Side-chain changes in a nanobody against Lactiplantibacillus prophage P1 protein 9

A binder at this site must cover nonpolar side chains while satisfying the charged and polar groups around them. The target is prophage P1 protein 9, a Cro/CI-family transcription regulator from Lactiplantibacillus, and the binder is a nanobody. All structures and binding effects here are inferred by computation, not observed.

Target: MRHWLKEWRDINGLTQKKAAEFLDMPETTLASYEQGHRTPSVGRAKKMAVRMNDISKKKRVKWTYFFEDKVHNTSK

Starting nanobody: QVQLVESGGGLVQPGGSLRLSCAASGFTLSDHIMSWVRQAPGEGFEWVSSISRSGFVFDGDSAKGRFTTSRDDAKNTLYLQMSNLQPEDTGVYYCATALTISSIDGLESWGQGTQVTVSS

Co-folded model of the target and the binder:
Amino acid sequence: MRHWLKEWRDINGLTQKKAAEFLDMPETTLASYEQGHRTPSVGRAKKMAVRMNDISKKKRVKWTYFFEDKVHNTSK
Amino acid sequence: QVQLVESGGGLVQPGGSLRLSCAASGFTLSDHIMSWVRQAPGEGFEWVSSISRSGFVFDGDSAKGRFTTSRDDAKNTLYLQMSNLQPEDTGVYYCATALTISSIDGLESWGQGTQVTVSS
């Protein structure tokens, strides 16, 4: 589960559907990224982070967050 | 000294149109997320729309299909083109800098507001 991604949606008042539309991807793809079932490519993660930061100053997103949460979750 | 000054409000009949302007001074609009919010008589604030730093527009339910938000970077001015206005659109309209889109909780600098009244 990538809680930081849900938090980004929540602070911007976005449903998964609206966030997926904004990020130019299927809702099921965004849901899978949020649940941690799939991981975007580095190139896709970088594009996502740029778009996510265009609409939010409150929590800056780094593209590396897509790859750090699995390490966090396993190394408790 | 950041300043935002709204203008273009007034009295209009139902079905009518208005164009609101928000002139910014002391900062560059395109460096900020900008939002339009409104407050109807006796109600709280309602988010109307936002424009991202790169110019991507998010519309609230009240604006969808009727209002158009735009930004003229050369004039450092934000606009809200309102059409097909109805009495429930009556209220004070504010522009503001924002920390996020679609929220009234993250608004930083506000204008003084411009009154829009829709009445026959």

Numbering is sequential along each chain, with no antibody scheme. The site comprises the target's helical I11, N12, K18, E21, F22, R51, D54 and I55 and loop residues L14 and S56 to K58. Each variant mutates the working design, the best nanobody so far, and is compared with it.

S52R and T100F replace a CDR2 serine hydrogen-bonded to target D54 and a CDR3 threonine resting against target I11 and K58. The pair is a large predicted loss for binding. No reliable complex emerges, perhaps because one or both larger side chains crowd the interface.

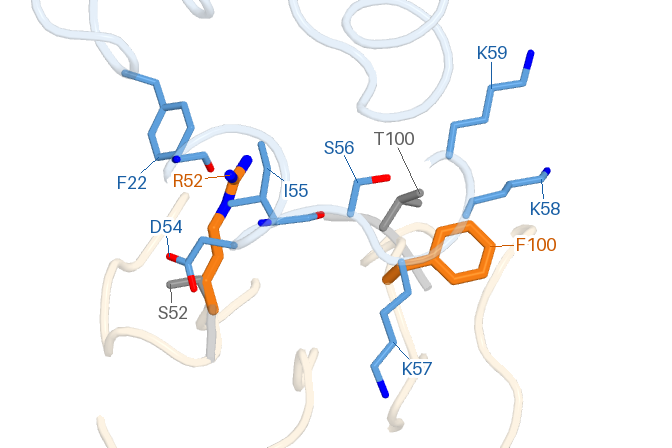
S52R and T100F overlaid on the earlier pose near target D54, I55 and K58, with old side chains gray, new ones orange and target residues blue. Dashes in these pictures mark polar contacts in a single prediction; a bond that most other predictions lack is treated as absent in the text.

S52T adds a methyl group beside the hydroxyl that bonds to target D54. This variant is predicted to bind less avidly than the working design. Its placement is uncertain, leaving no contacts to explain the loss in this background.

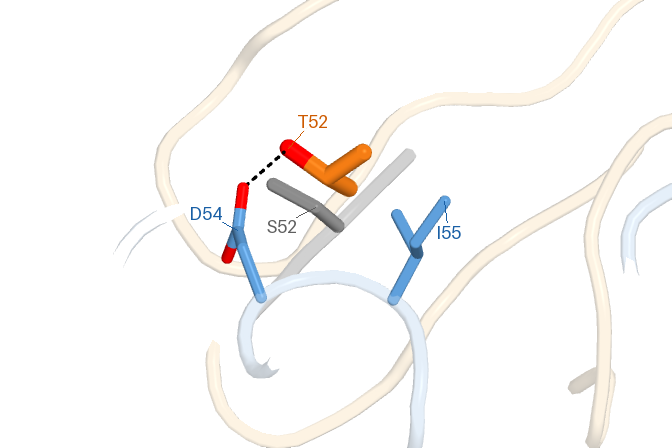
S52T with target D54 and I55.

R53N and F56D alter CDR2, where arginine hydrogen-bonds to the backbone of target N53 and, through its own backbone, to D54, while phenylalanine lies on target F22. Of the two designs, the working design is the better predicted binder. The variant finds no dependable pose; an acid near target D54 may be unfavorable.

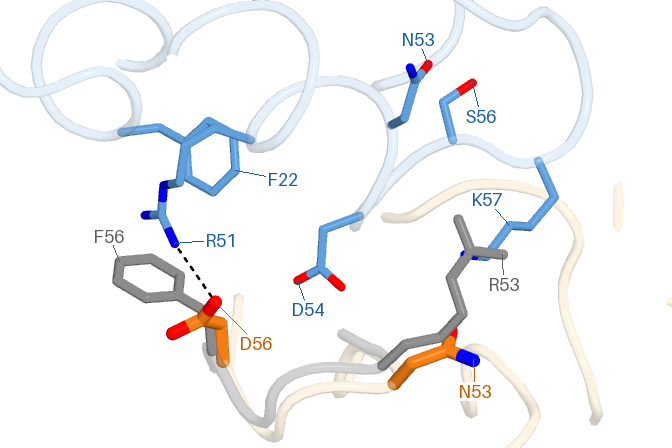
R53N and F56D with target F22, R51, N53 and D54.

F58Y and T100N change a CDR2 ring lying on target F22 and I55 and the threonine against target I11 and K58. With both in place, the binder is predicted to bind better, and both are carried forward. Y58 keeps the ring contacts, while N100 hydrogen-bonds to target N12, including its backbone, and meets S56 and K58. Binder K64 gains a salt bridge to target E21, and binder I101 and S102 leave target N12 and reach F22, which binder F56 releases. Better polar pairing may contribute, but neither mutation is isolated.

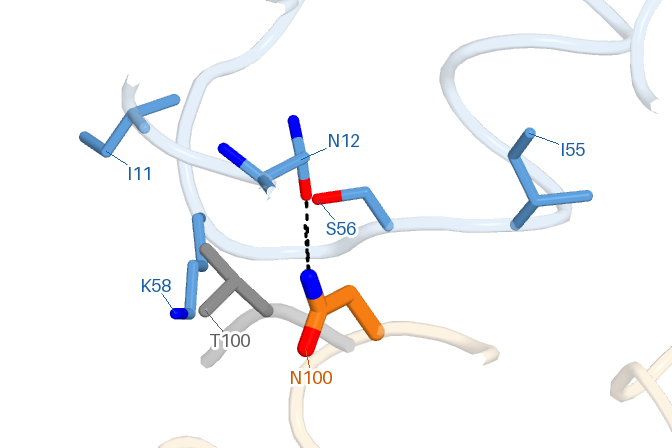
T100N with target N12, S56 and K58.

A98E and N100Y replace a CDR3 alanine that grazes target K57 and the asparagine bonded to target N12. Predicted affinity worsens sharply. No credible pose remains, possibly because the tyrosine is too bulky or the glutamate disturbs the loop.

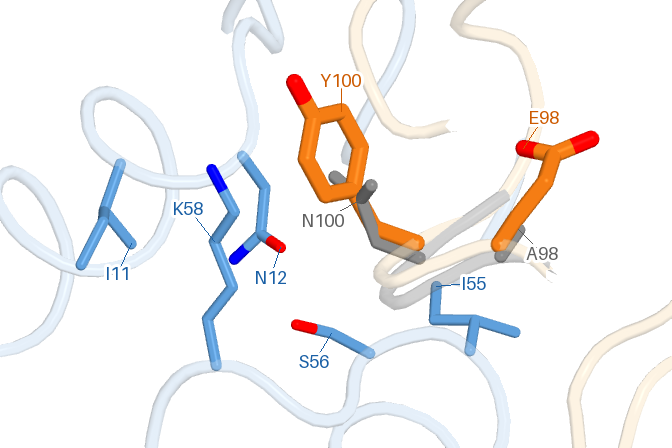
N100Y and A98E with target I11, N12, S56 and K58.

R53V and D59Y replace an arginine touching target K57 and the N53 backbone and a CDR2 aspartate with no lasting target contact. The pair is a computed gain and joins the working design. V53 only brushes target D54, Y59 makes no steady contact, and binder N100 loses its bond to the target N12 backbone. The contacts do not explain the gain, though removing a positive charge beside target K57 could help.

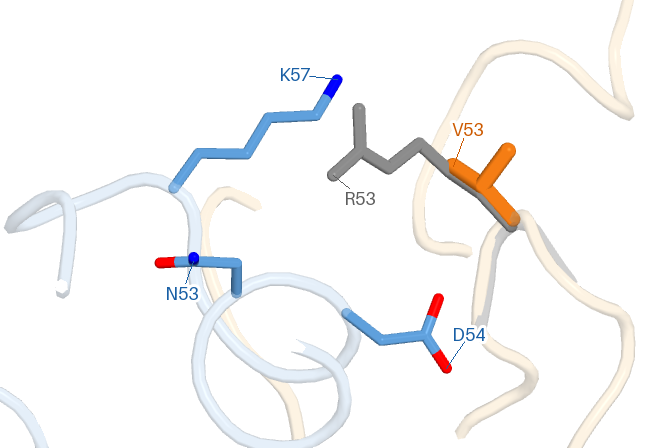
R53V with target N53, D54 and K57.

I101L moves the branch point of a CDR3 side chain that sits on target F22 and I55, its backbone bonded to that of I55. The variant is expected to bind far less avidly. Leucine keeps these contacts, but a salt bridge between binder D61 and target K18 disappears. The size of the loss suggests that exact side-chain shape matters here.

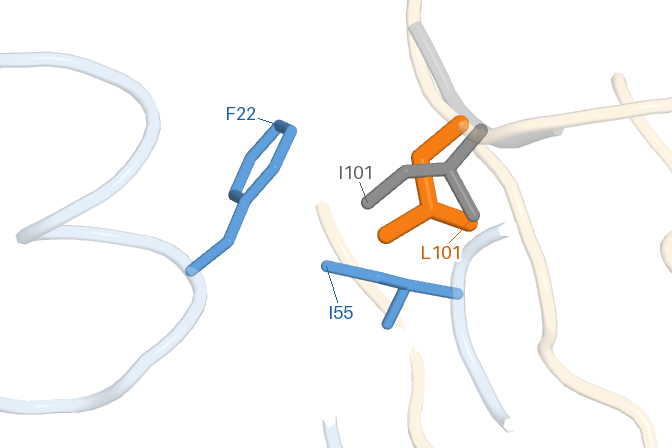
I101L with target F22 and I55.

S52K and F56E put charges in place of the serine bonded to target D54 and the ring now resting on target R51. The working design is the better predicted binder by a wide margin. Although both charges look complementary to these partners, no reliable complex forms, and lysine may simply be too long.

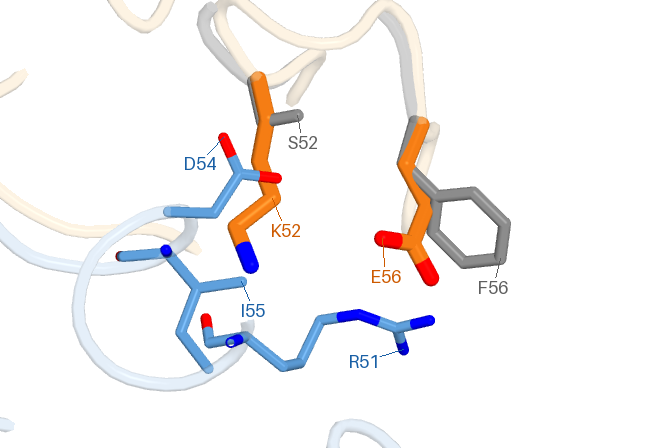
S52K and F56E overlaid on the earlier pose near target R51, D54 and I55.

S52R and I101W enlarge the residues facing target D54 and target F22 and I55, respectively. With these in place, modelled binding is much worse. The nanobody cannot be placed with confidence, consistent with crowding at either position.

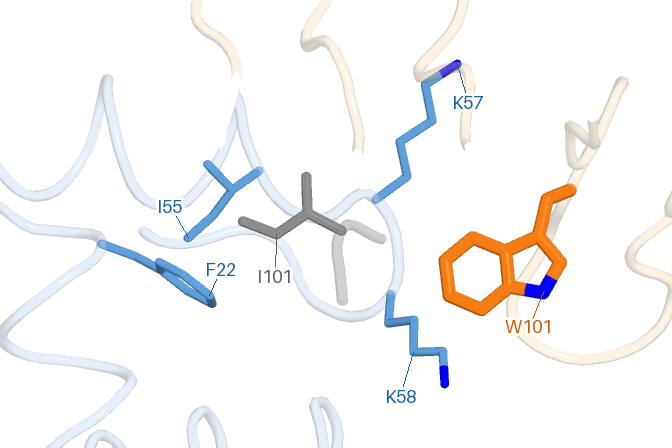
I101W overlaid on the earlier pose near target F22 and I55.

I33M and Y58W replace a CDR1 isoleucine against target I55 and the tyrosine on target F22 and I55. Computed affinity falls steeply, and no trustworthy pose results. Both residues remain largely nonpolar, so altered shape is the likelier cause.

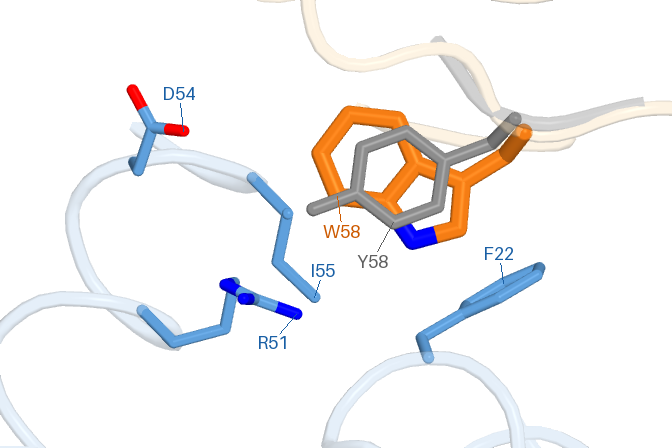
Y58W overlaid on the earlier pose near target F22 and I55.

Y58F and L99E remove the hydroxyl from that tyrosine and make an acid of a CDR3 leucine, which lies against target K58 and pairs backbones with K57. This is a large predicted loss. Both positions keep their contacts and F58 adds target L14, but E99 forms no salt bridge. The binder's framework loses the contacts of W47 with target F22, D61 with K18 and K64 with E21, which may account for the decline.

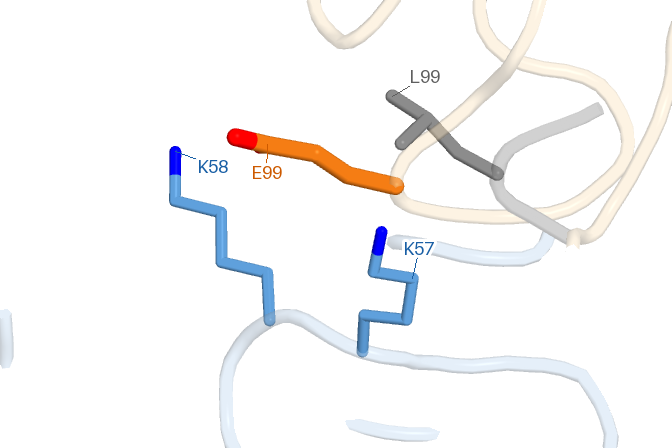
L99E with target K57 and K58.

V53R and Y58F restore the starting residues where valine skims target D54 and tyrosine covers target F22 and I55. The variant is expected to bind less avidly. Binder R53 regains its hydrogen bonds but approaches the like charge of target R60. The same framework contacts vanish again, suggesting that the tyrosine hydroxyl helps seat the framework.

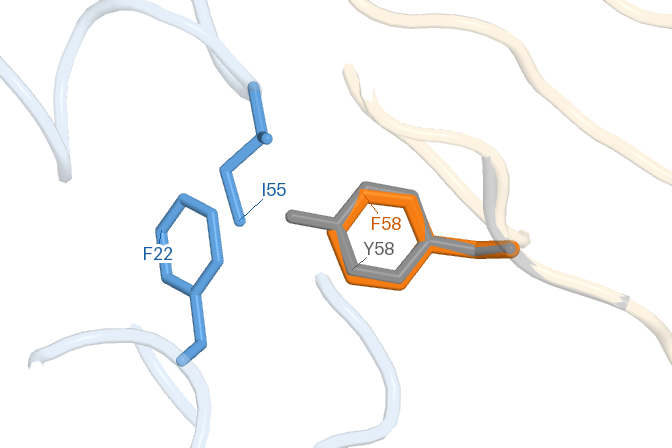
Y58F with target F22 and I55, the old binder overlaid on the new pose.

F56Q exchanges the ring on target R51 for an amide. Neither design is the better predicted binder, so the working design stays. Glutamine has only glancing contact with target R51 and D54, implying that the ring contributes little.

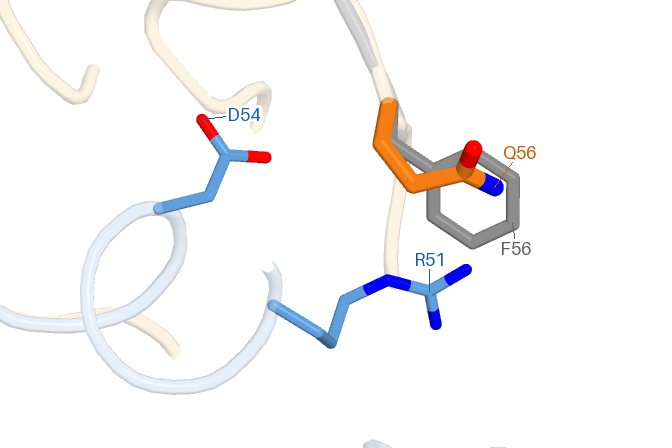
F56Q with target R51 and D54.

L99K and N100T change the leucine against target K58 and the asparagine bonded to target N12. With both in place, modelled binding is weaker. K99 keeps the leucine's contacts and T100 still bonds to target N12, but binder D105 loses its salt bridge to target K58. The added lysine may repel K58 or compete with it for the acid.

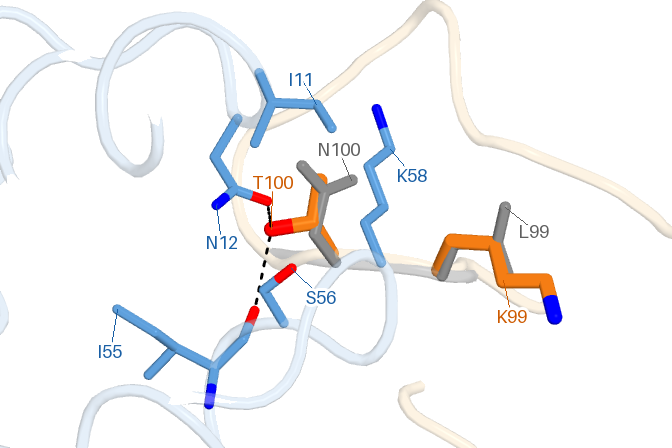
N100T and L99K with target N12, I55, S56 and K58.

V53Y and N100I replace the valine at the edge of target D54 and that same asparagine. Predicted affinity worsens. Y53 rests on target D54 and K57, but I100 touches target N12 without a hydrogen bond, and the binder's D105 salt bridge again breaks. The added packing apparently fails to repay the polar losses.

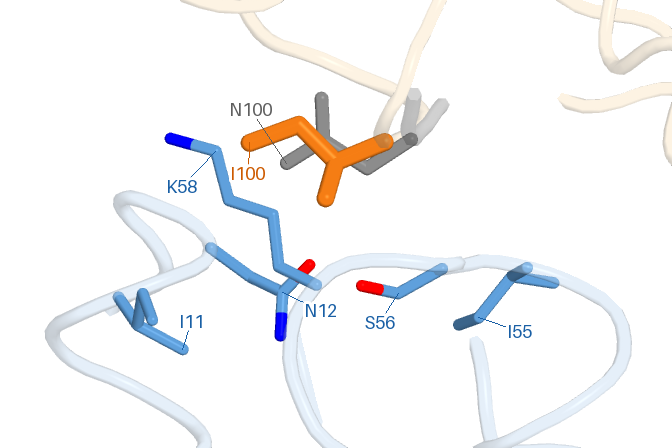
N100I with target N12, S56 and K58.

L99F and I101V enlarge the residue against target K58 and shorten the one on target F22 and I55. The pair is a computed loss for binding. Both keep their partners, yet binder I33 leaves target I55 and binder D105 leaves target K58, suggesting a looser fit.

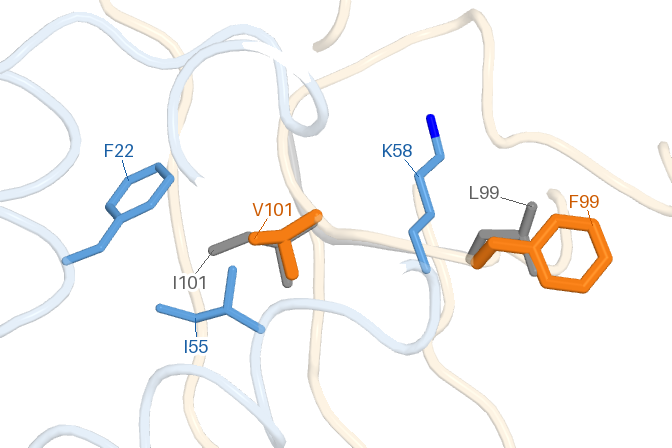
I101V and L99F with target F22, I55 and K58.

S54W replaces a CDR2 serine that holds target D54 through both hydroxyl and backbone. The variant is expected to bind far less avidly and has no dependable pose. Tryptophan removes the hydroxyl and adds bulk, either of which could disrupt the grip on the carboxylate.

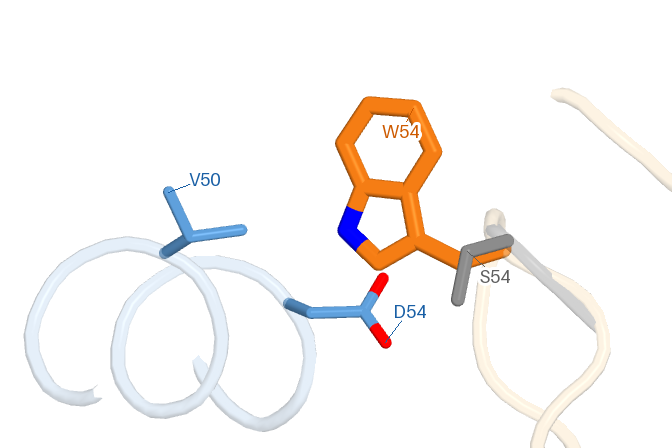
S54W overlaid on the earlier pose near target V50 and D54.

S52T returns, again at the serine bonded to target D54, in a design now carrying R53V, F58Y, D59Y and T100N. The variant is the better predicted binder and becomes the working design. Threonine keeps the hydrogen bond and also touches target I55, probably through its methyl group. Since this mutation lowered predicted binding in the starting nanobody, its value appears to depend on the surrounding sequence.

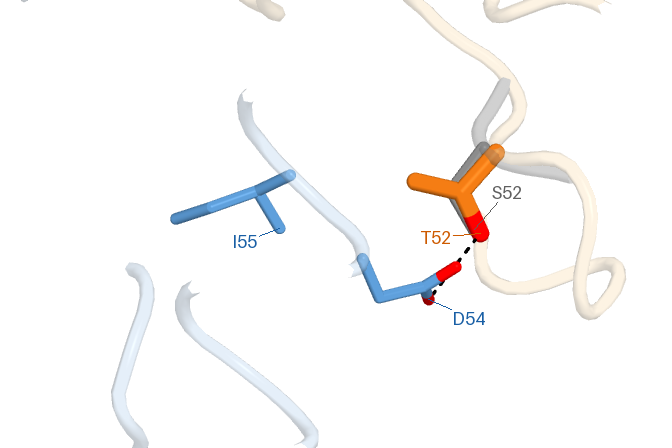
S52T with target D54 and I55.

Y58F and D105V alter the tyrosine on target F22 and I55 and the CDR3 aspartate paired with target K58. With both in place, modelled binding is much worse, and no reliable complex emerges. Losing the salt bridge, the hydroxyl or both could be responsible.

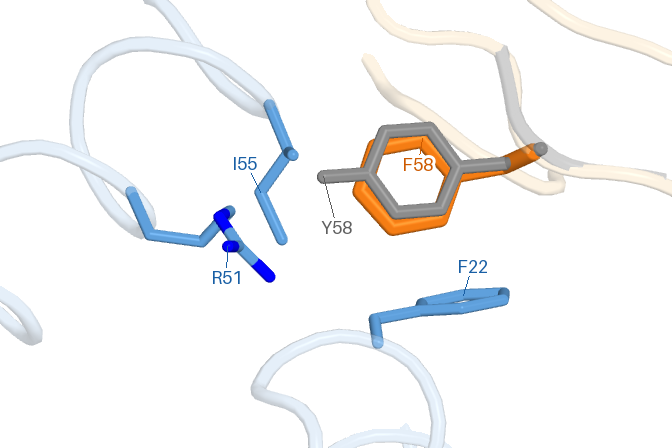
Y58F overlaid on the earlier pose near target F22, R51 and I55.

The best design carries S52T, R53V, F58Y, D59Y and T100N. It is predicted to bind far better than the starting nanobody, with a confidently modelled interface.

Final nanobody: QVQLVESGGGLVQPGGSLRLSCAASGFTLSDHIMSWVRQAPGEGFEWVSSITVSGFVYYGDSAKGRFTTSRDDAKNTLYLQMSNLQPEDTGVYYCATALNISSIDGLESWGQGTQVTVSS

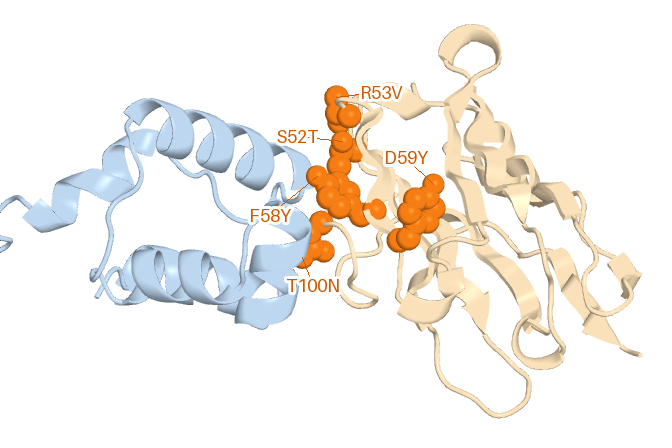
The whole final complex, target pale blue and binder pale orange, with side chains that differ from the start as orange spheres.

The predictions favor closely fitted nonpolar cover for target F22 and I55, supplied by binder I101 and Y58 with help from I33 and W47. Target D54 is best met by small hydroxyl residues: serine at binder position 54 and serine or, in the final background, threonine at 52. In CDR3, the favored arrangement has L99 and I101 pairing backbones with target K57 and I55, and the N100 amide bonding to target N12. Binder D61, K64 and D105 supply opposite charges for target K18, E21 and K58. Binder position 56 tolerates glutamine, and 53 needs no long side chain.

The predictions disfavor reshaping binder I101, even to leucine, and putting tryptophan at 54. On the weaker evidence of paired mutations, they also disfavor long basic residues at binder position 52, charges at 99, aromatic rings at 100, and removal of the Y58 hydroxyl or D105 carboxylate.